Q: The target is an HPF/RaiA family ribosome-associated protein from Ottowia beijingensis, and the binder is an antibody Fv, numbered sequentially along each chain.

Target: MQVFIQTDLHIALTEKQRERFEQDLAKAVGHFDARLTRIEAHLSDVNSARGGDNDKRCLLEARPSGRQPLAVDHQAPTLELAIAGASSKLVSAMESTFGRLASARGADGGLPPVD

Starting design: VH: EVQLVQSGAEVKKPGASVKVSCKASGYTSTFGQDYWVRQAPGQGLEWIGEIWPVFGKTNFNEKFKSRATLTVDTSTSTAYLELSSLRSEDTAVYYCARHDNGIYWGQGTLVTVSS VL: DIQMTQSPSSLSASVGDRVTITCKASQNVDEVLAWFQQKPGKAPKGLIYSADTLQSGVPSRFSGSGSGTDFTLTISSLQPEDFATYYCQQASSLPVTFGQGTKVEIK

Predicted structure:
Amino acid sequence: MQVFIQTDLHIALTEKQRERFEQDLAKAVGHFDARLTRIEAHLSDVNSARGGDNDKRCLLEARPSGRQPLAVDHQAPTLELAIAGASSKLVSAMESTFGRLASARGADGGLPPVD
Amino acid sequence: EVQLVQSGAEVKKPGASVKVSCKASGYTSTFGQDYWVRQAPGQGLEWIGEIWPVFGKTNFNEKFKSRATLTVDTSTSTAYLELSSLRSEDTAVYYCARHDNGIYWGQGTLVTVSS
Amino acid sequence: DIQMTQSPSSLSASVGDRVTITCKASQNVDEVLAWFQQKPGKAPKGLIYSADTLQSGVPSRFSGSGSGTDFTLTISSLQPEDFATYYCQQASSLPVTFGQGTKVEIK
């Protein structure tokens, strides 16, 4: 699975921020890695540098193999919060689309469903 | 590589309108931001405005807000600047630019306004 | 509006010299600063964005540094093809504004 981060003109990312955000995105959707070809994040300033509450936005597009893309977005006061919120929304959308892997680990004592 | 190809030079009379096109190719993101800059002969650069294709949201330099229109045709990857009520001081080279992990520029379109 | 002031306005240097151009913003622009090269009769060419990130395809002799209000473009070993005018651009606040340019001449 490939992770791409794009920003608008008004957002500057340091190399450390970009690496951290890429790692955060990859970790957030890692459970679905085998089912995704690409995650694209678009980070924007909703007020285009005019300021205001919830002025950062993260749009996530996931491209599942053999399915139409899924897209979610989240607005927040910071890039970190916008990414976290969008990641949570994407995971929920993916779980709805693919169902969750049933308890394959001992944490809940279950095994994956056998069909 | 990102390439931006603009429409040809225009000669206009005061009071007319001009519409400049900018066709993009060679990029991987549909979420990039397009913006427009002009340069009068022997002068520096002046930002006109920007558009986010995904959101349809625009921002303008106040100098142009009443006269400028920005649109994008996402099916052809073509951005448009329309500038109305032209004056002699609008004589300039008009550039499109795109932010896509770097800033890429079109070749420019000379617009000459003379009576 | 944020005023961007470049120094020097022009300079002459020899091939192989280290050239430094500065850009000062009238207000904090964080790291939302880009550098462009423009040769006569040609479109601008992006060099650096986000203050210090080298744009793809740009020679490694170009580098950027700074944050807040003070920024520097450095050419570590000037080449004949680097004869141009250099501009900085802030996009931290609307309107987007540019420096007045620094003309670099090769002796």

How does it sit?

A: Heavy-chain Gln33, Tyr35, Glu50 and His99 and light-chain Ala91 surround the target loop at Asp8, Leu9 and His10. Heavy-chain Phe31, Trp52 and Phe55 lie against the neighbouring strands. Every structure and binding effect here is computed, not measured.

Q: Heavy-chain Gln33 rests on target Asp8 and hydrogen-bonds to the Leu9 backbone; heavy-chain Glu50 hydrogen-bonds to target His10. Does swapping Gln33 to Trp and Glu50 to Asn make the binder stickier?

A: No, far less sticky, by prediction. No reliable pose emerges. Added bulk or lost hydrogen bonds could be responsible.

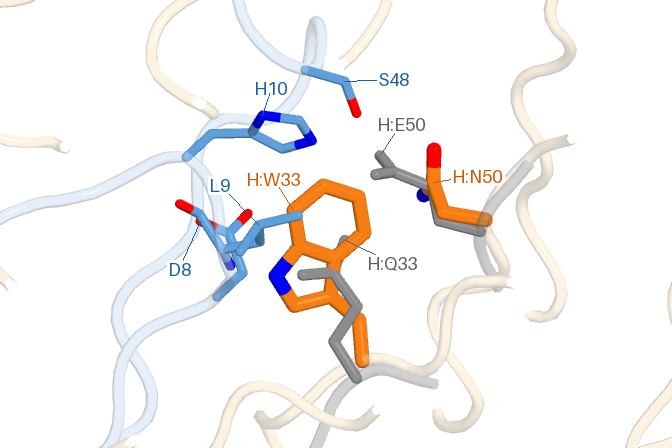
Heavy-chain Gln33 to Trp and Glu50 to Asn, overlaid on the earlier pose near target Asp8, Leu9 and His10, with old side chains gray, new ones orange and target residues blue. In every panel, a dashed line is a polar contact in that particular model; the text goes by what most predictions agree on, which may be fewer bonds.

Q: Light-chain Ser93 grazes target Ala49. In what direction, if any, would Ser93 to Gly move binding?

A: Upward, as modelled, making this the running best. Glycine has no lasting contact, so any benefit is probably indirect: heavy-chain Trp52 gains a hydrogen bond to target Asp8 and packing against His10.

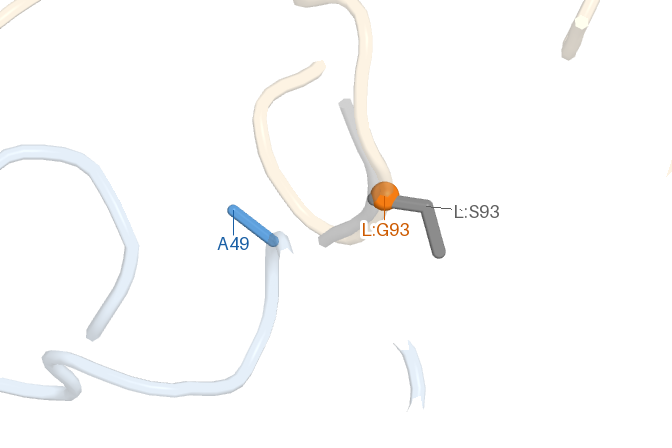
Light-chain Ser93 to Gly near target Ala49.

Q: Heavy-chain Phe55 lies against target Arg57 and Leu59; light-chain Glu31 brushes target Ala12. Which direction does affinity move with Phe55 to Tyr and Glu31 to Arg?

A: Upward, in the prediction, and both swaps are kept. The tyrosine covers target Val46 and Arg57, while the long arginine reaches Thr14 and hydrogen-bonds to the Leu13 backbone. Either could be helping.

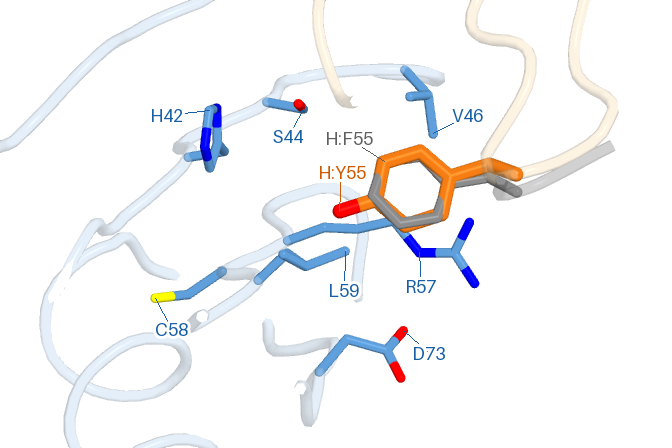
Heavy-chain Phe55 to Tyr near target Val46, Arg57 and Leu59.

Q: Heavy-chain Glu50 bonds to target His10; heavy-chain Trp52 touches target Asp8, His10 and Val46. Do Glu50 to Leu and Trp52 to Tyr make it stickier?

A: No, it is predicted to be much less sticky, with no dependable pose. Leucine cannot hydrogen-bond to the histidine, a plausible cause, though the swaps are not separated here.

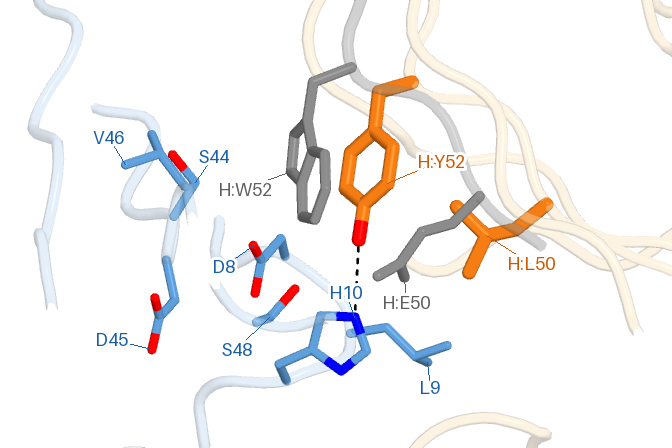
Heavy-chain Glu50 to Leu and Trp52 to Tyr near target Asp8, His10 and Val46.

Q: Light-chain Gln89 skims target Leu9, and light-chain Leu94 skims target His10 and Ala49. Where would Gln89 to Glu and Leu94 to Ala move binding?

A: Downward, as computed. The alanine meets target Ala49, but heavy-chain Trp52 loses its packing on Asp8. The glutamate puts a charge beside hydrophobic Leu9, which may be costly.

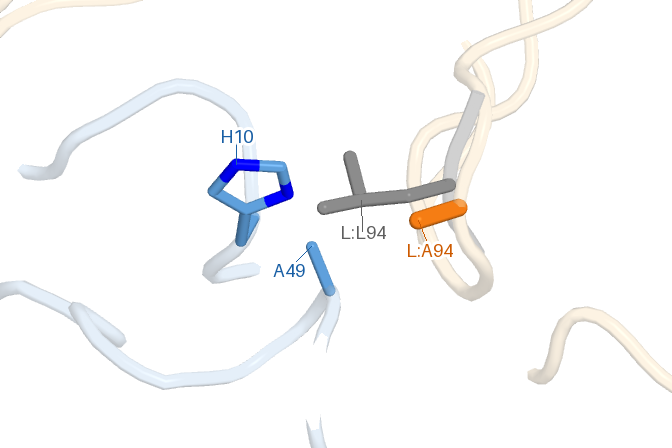
Light-chain Leu94 to Ala near target His10 and Ala49.

Q: Heavy-chain Val54 hardly reaches target Leu59, and light-chain Gly93 hardly reaches target Ala49. Which way does affinity go with Val54 to Arg and Gly93 to His?

A: Predicted affinity falls. The arginine forms a salt bridge with target Glu61, and the histidine finds no stable partner. Heavy-chain Trp52 loses its Asp8 bond and Val46 contact, perhaps outweighing the bridge.

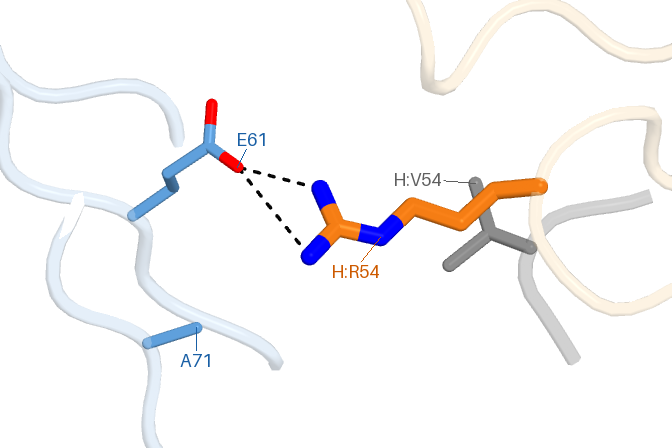
Heavy-chain Val54 to Arg near target Glu61, with the old binder overlaid on the new pose.

Q: Heavy-chain His99 hydrogen-bonds to the target's Thr7 backbone and sits against Asp8 and Leu9. Is His99 to Tyr stickier?

A: No, less sticky in the model. Tyrosine touches all three, but the backbone bond goes, as does the bond from heavy-chain Asp100 to target Gln6. Packing apparently cannot replace them.

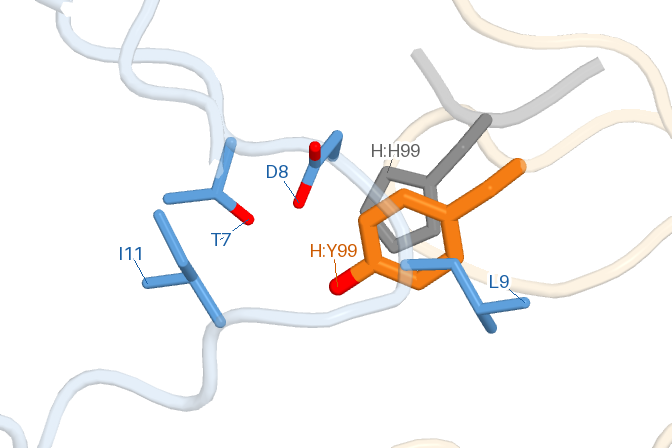
Heavy-chain His99 to Tyr near target Thr7, Asp8 and Leu9.

Q: Heavy-chain Lys57 grazes target Asn47. In what direction, if any, would Lys57 to Arg move binding?

A: Predicted binding stays put, and lysine remains. The arginine hydrogen-bonds to target Asn47 but approaches the target's own positive Arg57, so attraction and repulsion may cancel.

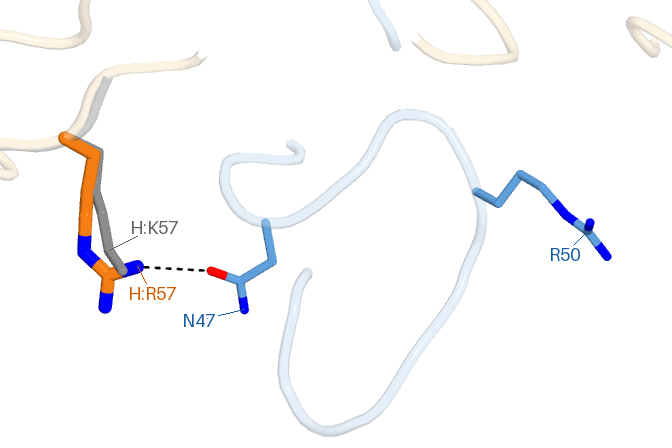
Heavy-chain Lys57 to Arg near target Asn47 and Arg50.

Q: Heavy-chain Glu50 both packs against and bonds to target His10. Which direction does affinity move with Glu50 to Leu alone?

A: Sharply downward, by prediction, without a credible pose. This swap suffices for a large loss, suggesting that target His10 needs its carboxylate partner.

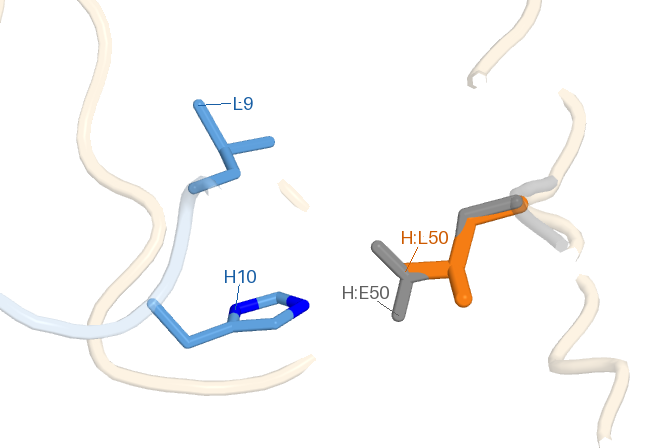
Heavy-chain Glu50 to Leu, overlaid on the earlier pose near target Leu9 and His10.

Q: Heavy-chain Gln33 contacts target Asp8 and the Leu9 backbone. Does Gln33 to Tyr make the binder stickier?

A: No, far less sticky, as modelled. Tyrosine bonds to target His10 but gives up the backbone bond, and heavy-chain Trp52 loses contacts with Asp8, His10 and Val46. Like tryptophan earlier, the ring may be too bulky.

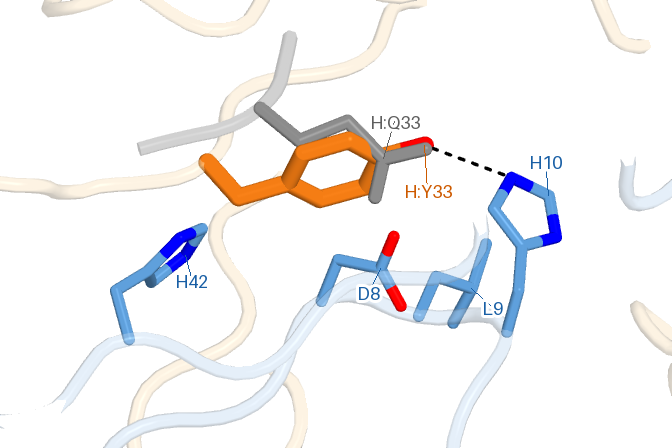
Heavy-chain Gln33 to Tyr near target Asp8, Leu9 and His10.

Q: Light-chain Ser50 rests on target Ala12, and light-chain Gly93 brushes target Ala49. Where would Ser50 to Asn and Gly93 to Val move binding?

A: Steeply downward, in the prediction. The asparagine adds a bond to the target's Leu13 backbone, and the valine still just brushes Ala49. Heavy-chain Trp52 trades target Asp8 and His10 for His42 and Ser44, suggesting a disturbed grip on the loop.

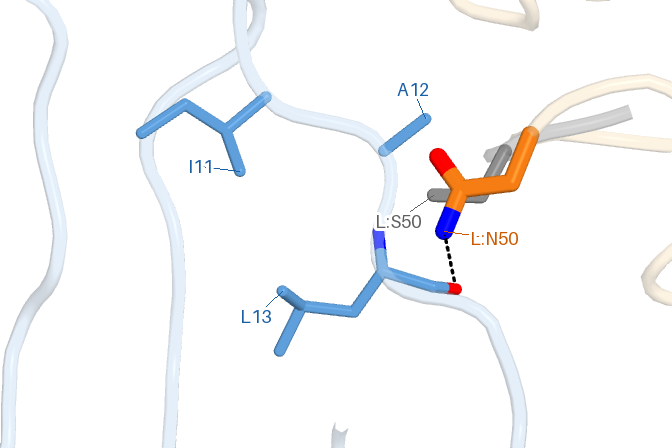
Light-chain Ser50 to Asn near target Ile11, Ala12 and Leu13.

Q: Light-chain Arg31 engages target Leu13 and Thr14, while light-chain Gly93 skims target Ala49. Which way does affinity move with Arg31 to Lys and Gly93 to Arg?

A: Nowhere much, as computed, so neither is kept. The lysine only grazes target Ala12, and the new arginine target Arg50. The lost contacts may matter little, unless the swaps offset each other.

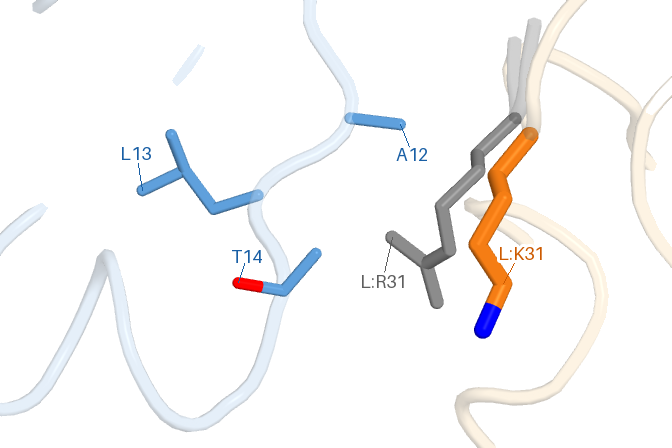
Light-chain Arg31 to Lys near target Ala12, Leu13 and Thr14.

Q: Heavy-chain Trp52 bonds to target Asp8 and touches His10 and Val46; heavy-chain Asp100 bonds to target Gln6. Do Trp52 to Tyr and Asp100 to Tyr make it stickier?

A: Yes, stickier by prediction, and this mutant becomes the running best. Tyr52 keeps the bond to target Asp8, adds one to the Asp45 backbone and covers Ser44 and Val46. Tyr100 lies on target Gln6 and bonds to Glu40, while heavy-chain Asn101 gains bonds to Gln6 and Arg18. A ring with a hydroxyl seems to suit these polar surfaces, though neither swap can take sole credit.

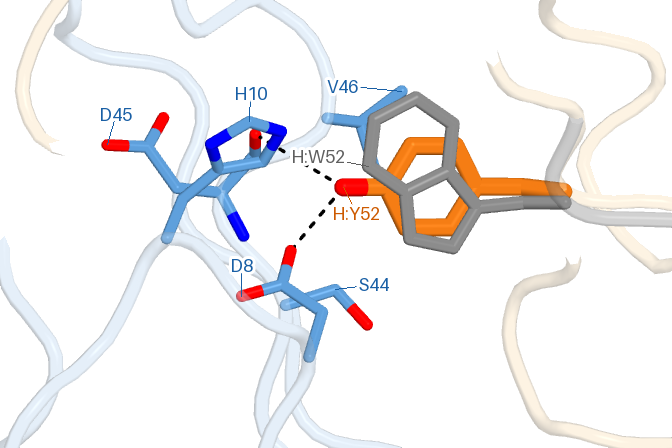
Heavy-chain Trp52 to Tyr near target Asp8, Ser44, Asp45 and Val46.

Q: Heavy-chain Tyr35 presses on target Leu9, and light-chain Leu94 on target Ser48. In what direction, if any, would Tyr35 to Val and Leu94 to Tyr move binding?

A: Modelled binding holds level, and the running best stands. The valine still meets target Leu9, joined by light-chain Val96, and the new tyrosine bonds to target His10. These gains may balance the lost ring.

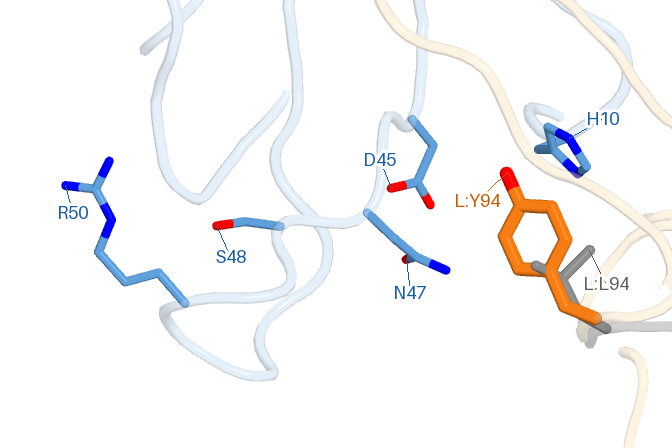
Light-chain Leu94 to Tyr near target His10 and Ser48.

Q: Heavy-chain His99 bonds to the target's Thr7 backbone; light-chain Ser50 touches target Ala12. Which direction does affinity move with His99 to Tyr and Ser50 to Tyr?

A: Far downward, by prediction. Light-chain Tyr50 bonds to target Thr7 and the Asp8 and Ile11 backbones. However, heavy-chain Tyr99 again lacks the histidine's bond, and heavy-chain Asn101 loses its bonds to target Ile5 and Gln6, probably loosening the hold on that strand.

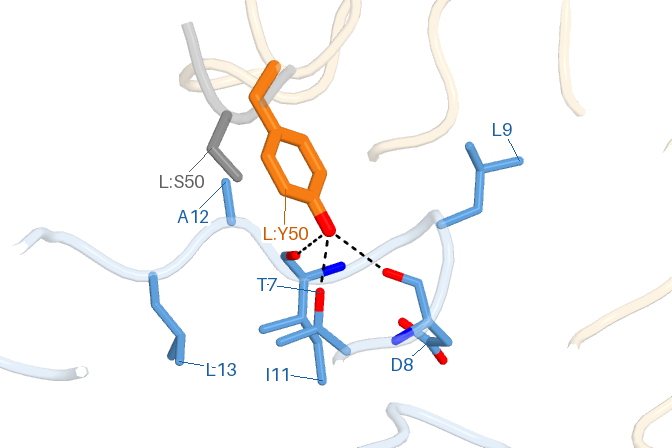
Light-chain Ser50 to Tyr near target Thr7, Asp8, Ile11 and Ala12.

Q: Light-chain Val96 lightly touches target Leu9 and His10. Is Val96 to Phe stickier?

A: No, much less sticky, as computed. Phenylalanine packs against both. Crowding is possible, but the contacts alone do not explain the drop.

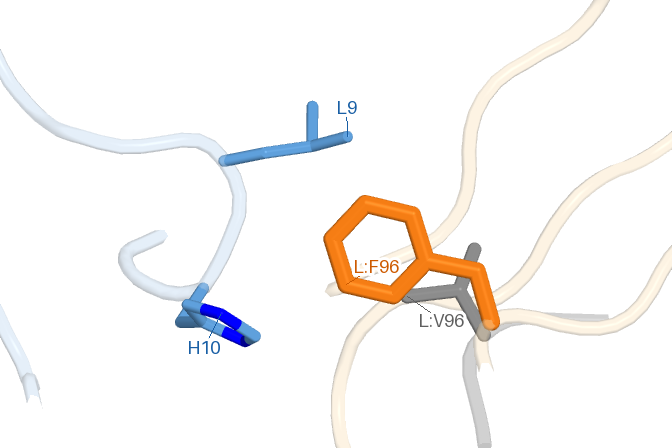
Light-chain Val96 to Phe near target Leu9 and His10.

Q: Light-chain Ser50 sits on target Ala12, and light-chain Leu94 on target Ser48. Where would Ser50 to Tyr and Leu94 to Ile move binding?

A: It stays put in the prediction, so neither carries forward. The tyrosine bonds to target Thr7 and covers Ala12 and Leu13; the isoleucine adds His10. Tyrosine thus seems tolerable here when heavy-chain His99 remains.

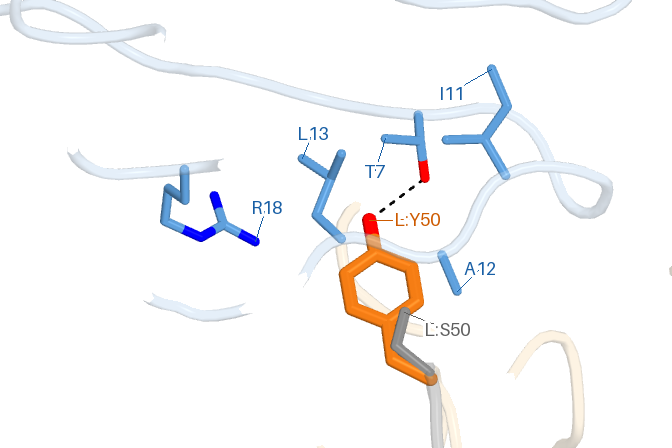
Light-chain Ser50 to Tyr near target Thr7, Ala12 and Leu13.

Q: Heavy-chain Tyr52 bonds to target Asp8 and Asp45; heavy-chain Tyr55 covers target Val46 and Arg57. Which way does affinity move with Tyr52 to Asp and Tyr55 to Gln?

A: Downward, as modelled. The aspartate makes no lasting contact, and the glutamine keeps only target Arg57. Losing both rings, and placing an acid near the target's aspartates, likely hurts.

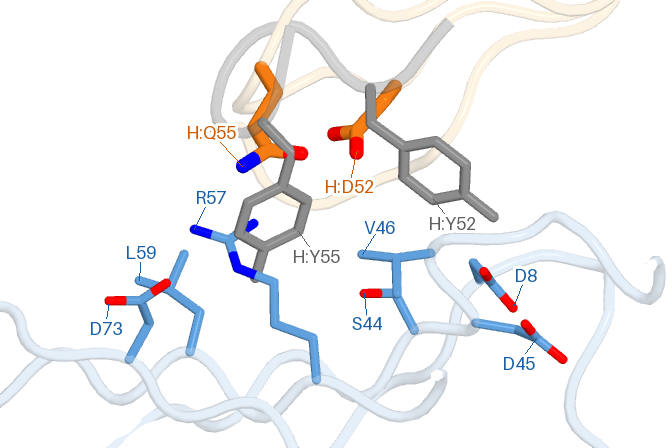
Heavy-chain Tyr52 to Asp and Tyr55 to Gln near target Asp8, Asp45, Val46 and Arg57.

Q: Which design comes out best overall?

A: The one with heavy-chain Tyr52, Tyr55 and Tyr100 and light-chain Arg31 and Gly93. It is predicted to bind far better than the start, with moderate confidence in its interface.

Final design: VH: EVQLVQSGAEVKKPGASVKVSCKASGYTSTFGQDYWVRQAPGQGLEWIGEIYPVYGKTNFNEKFKSRATLTVDTSTSTAYLELSSLRSEDTAVYYCARHYNGIYWGQGTLVTVSS VL: DIQMTQSPSSLSASVGDRVTITCKASQNVDRVLAWFQQKPGKAPKGLIYSADTLQSGVPSRFSGSGSGTDFTLTISSLQPEDFATYYCQQASGLPVTFGQGTKVEIK

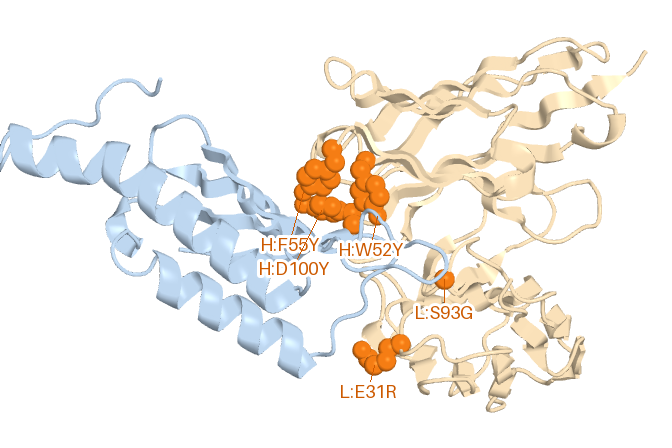
The final complex, with the target pale blue, the binder pale orange and side chains that differ from the start as orange spheres.

Q: What does this target want from a binder?

A: The predictions favor precise polar partners for its Thr7 to His10 stretch: heavy-chain Glu50 for His10, and heavy-chain Gln33 and His99 for the backbone. Around that core, they favor heavy-chain tyrosines at 52, 55 and 100, which spread over target Val46, Arg57 and Gln6 and bond to Asp8 and Glu40. Heavy-chain Asn101 holds the target's first strand, and glycine suits light-chain 93.

They disfavor replacing heavy-chain Glu50, or putting large rings at heavy-chain 33 or 99 or light-chain 96. An extra hydrogen bond or salt bridge seems to offer little when the grip on the central loop is disturbed.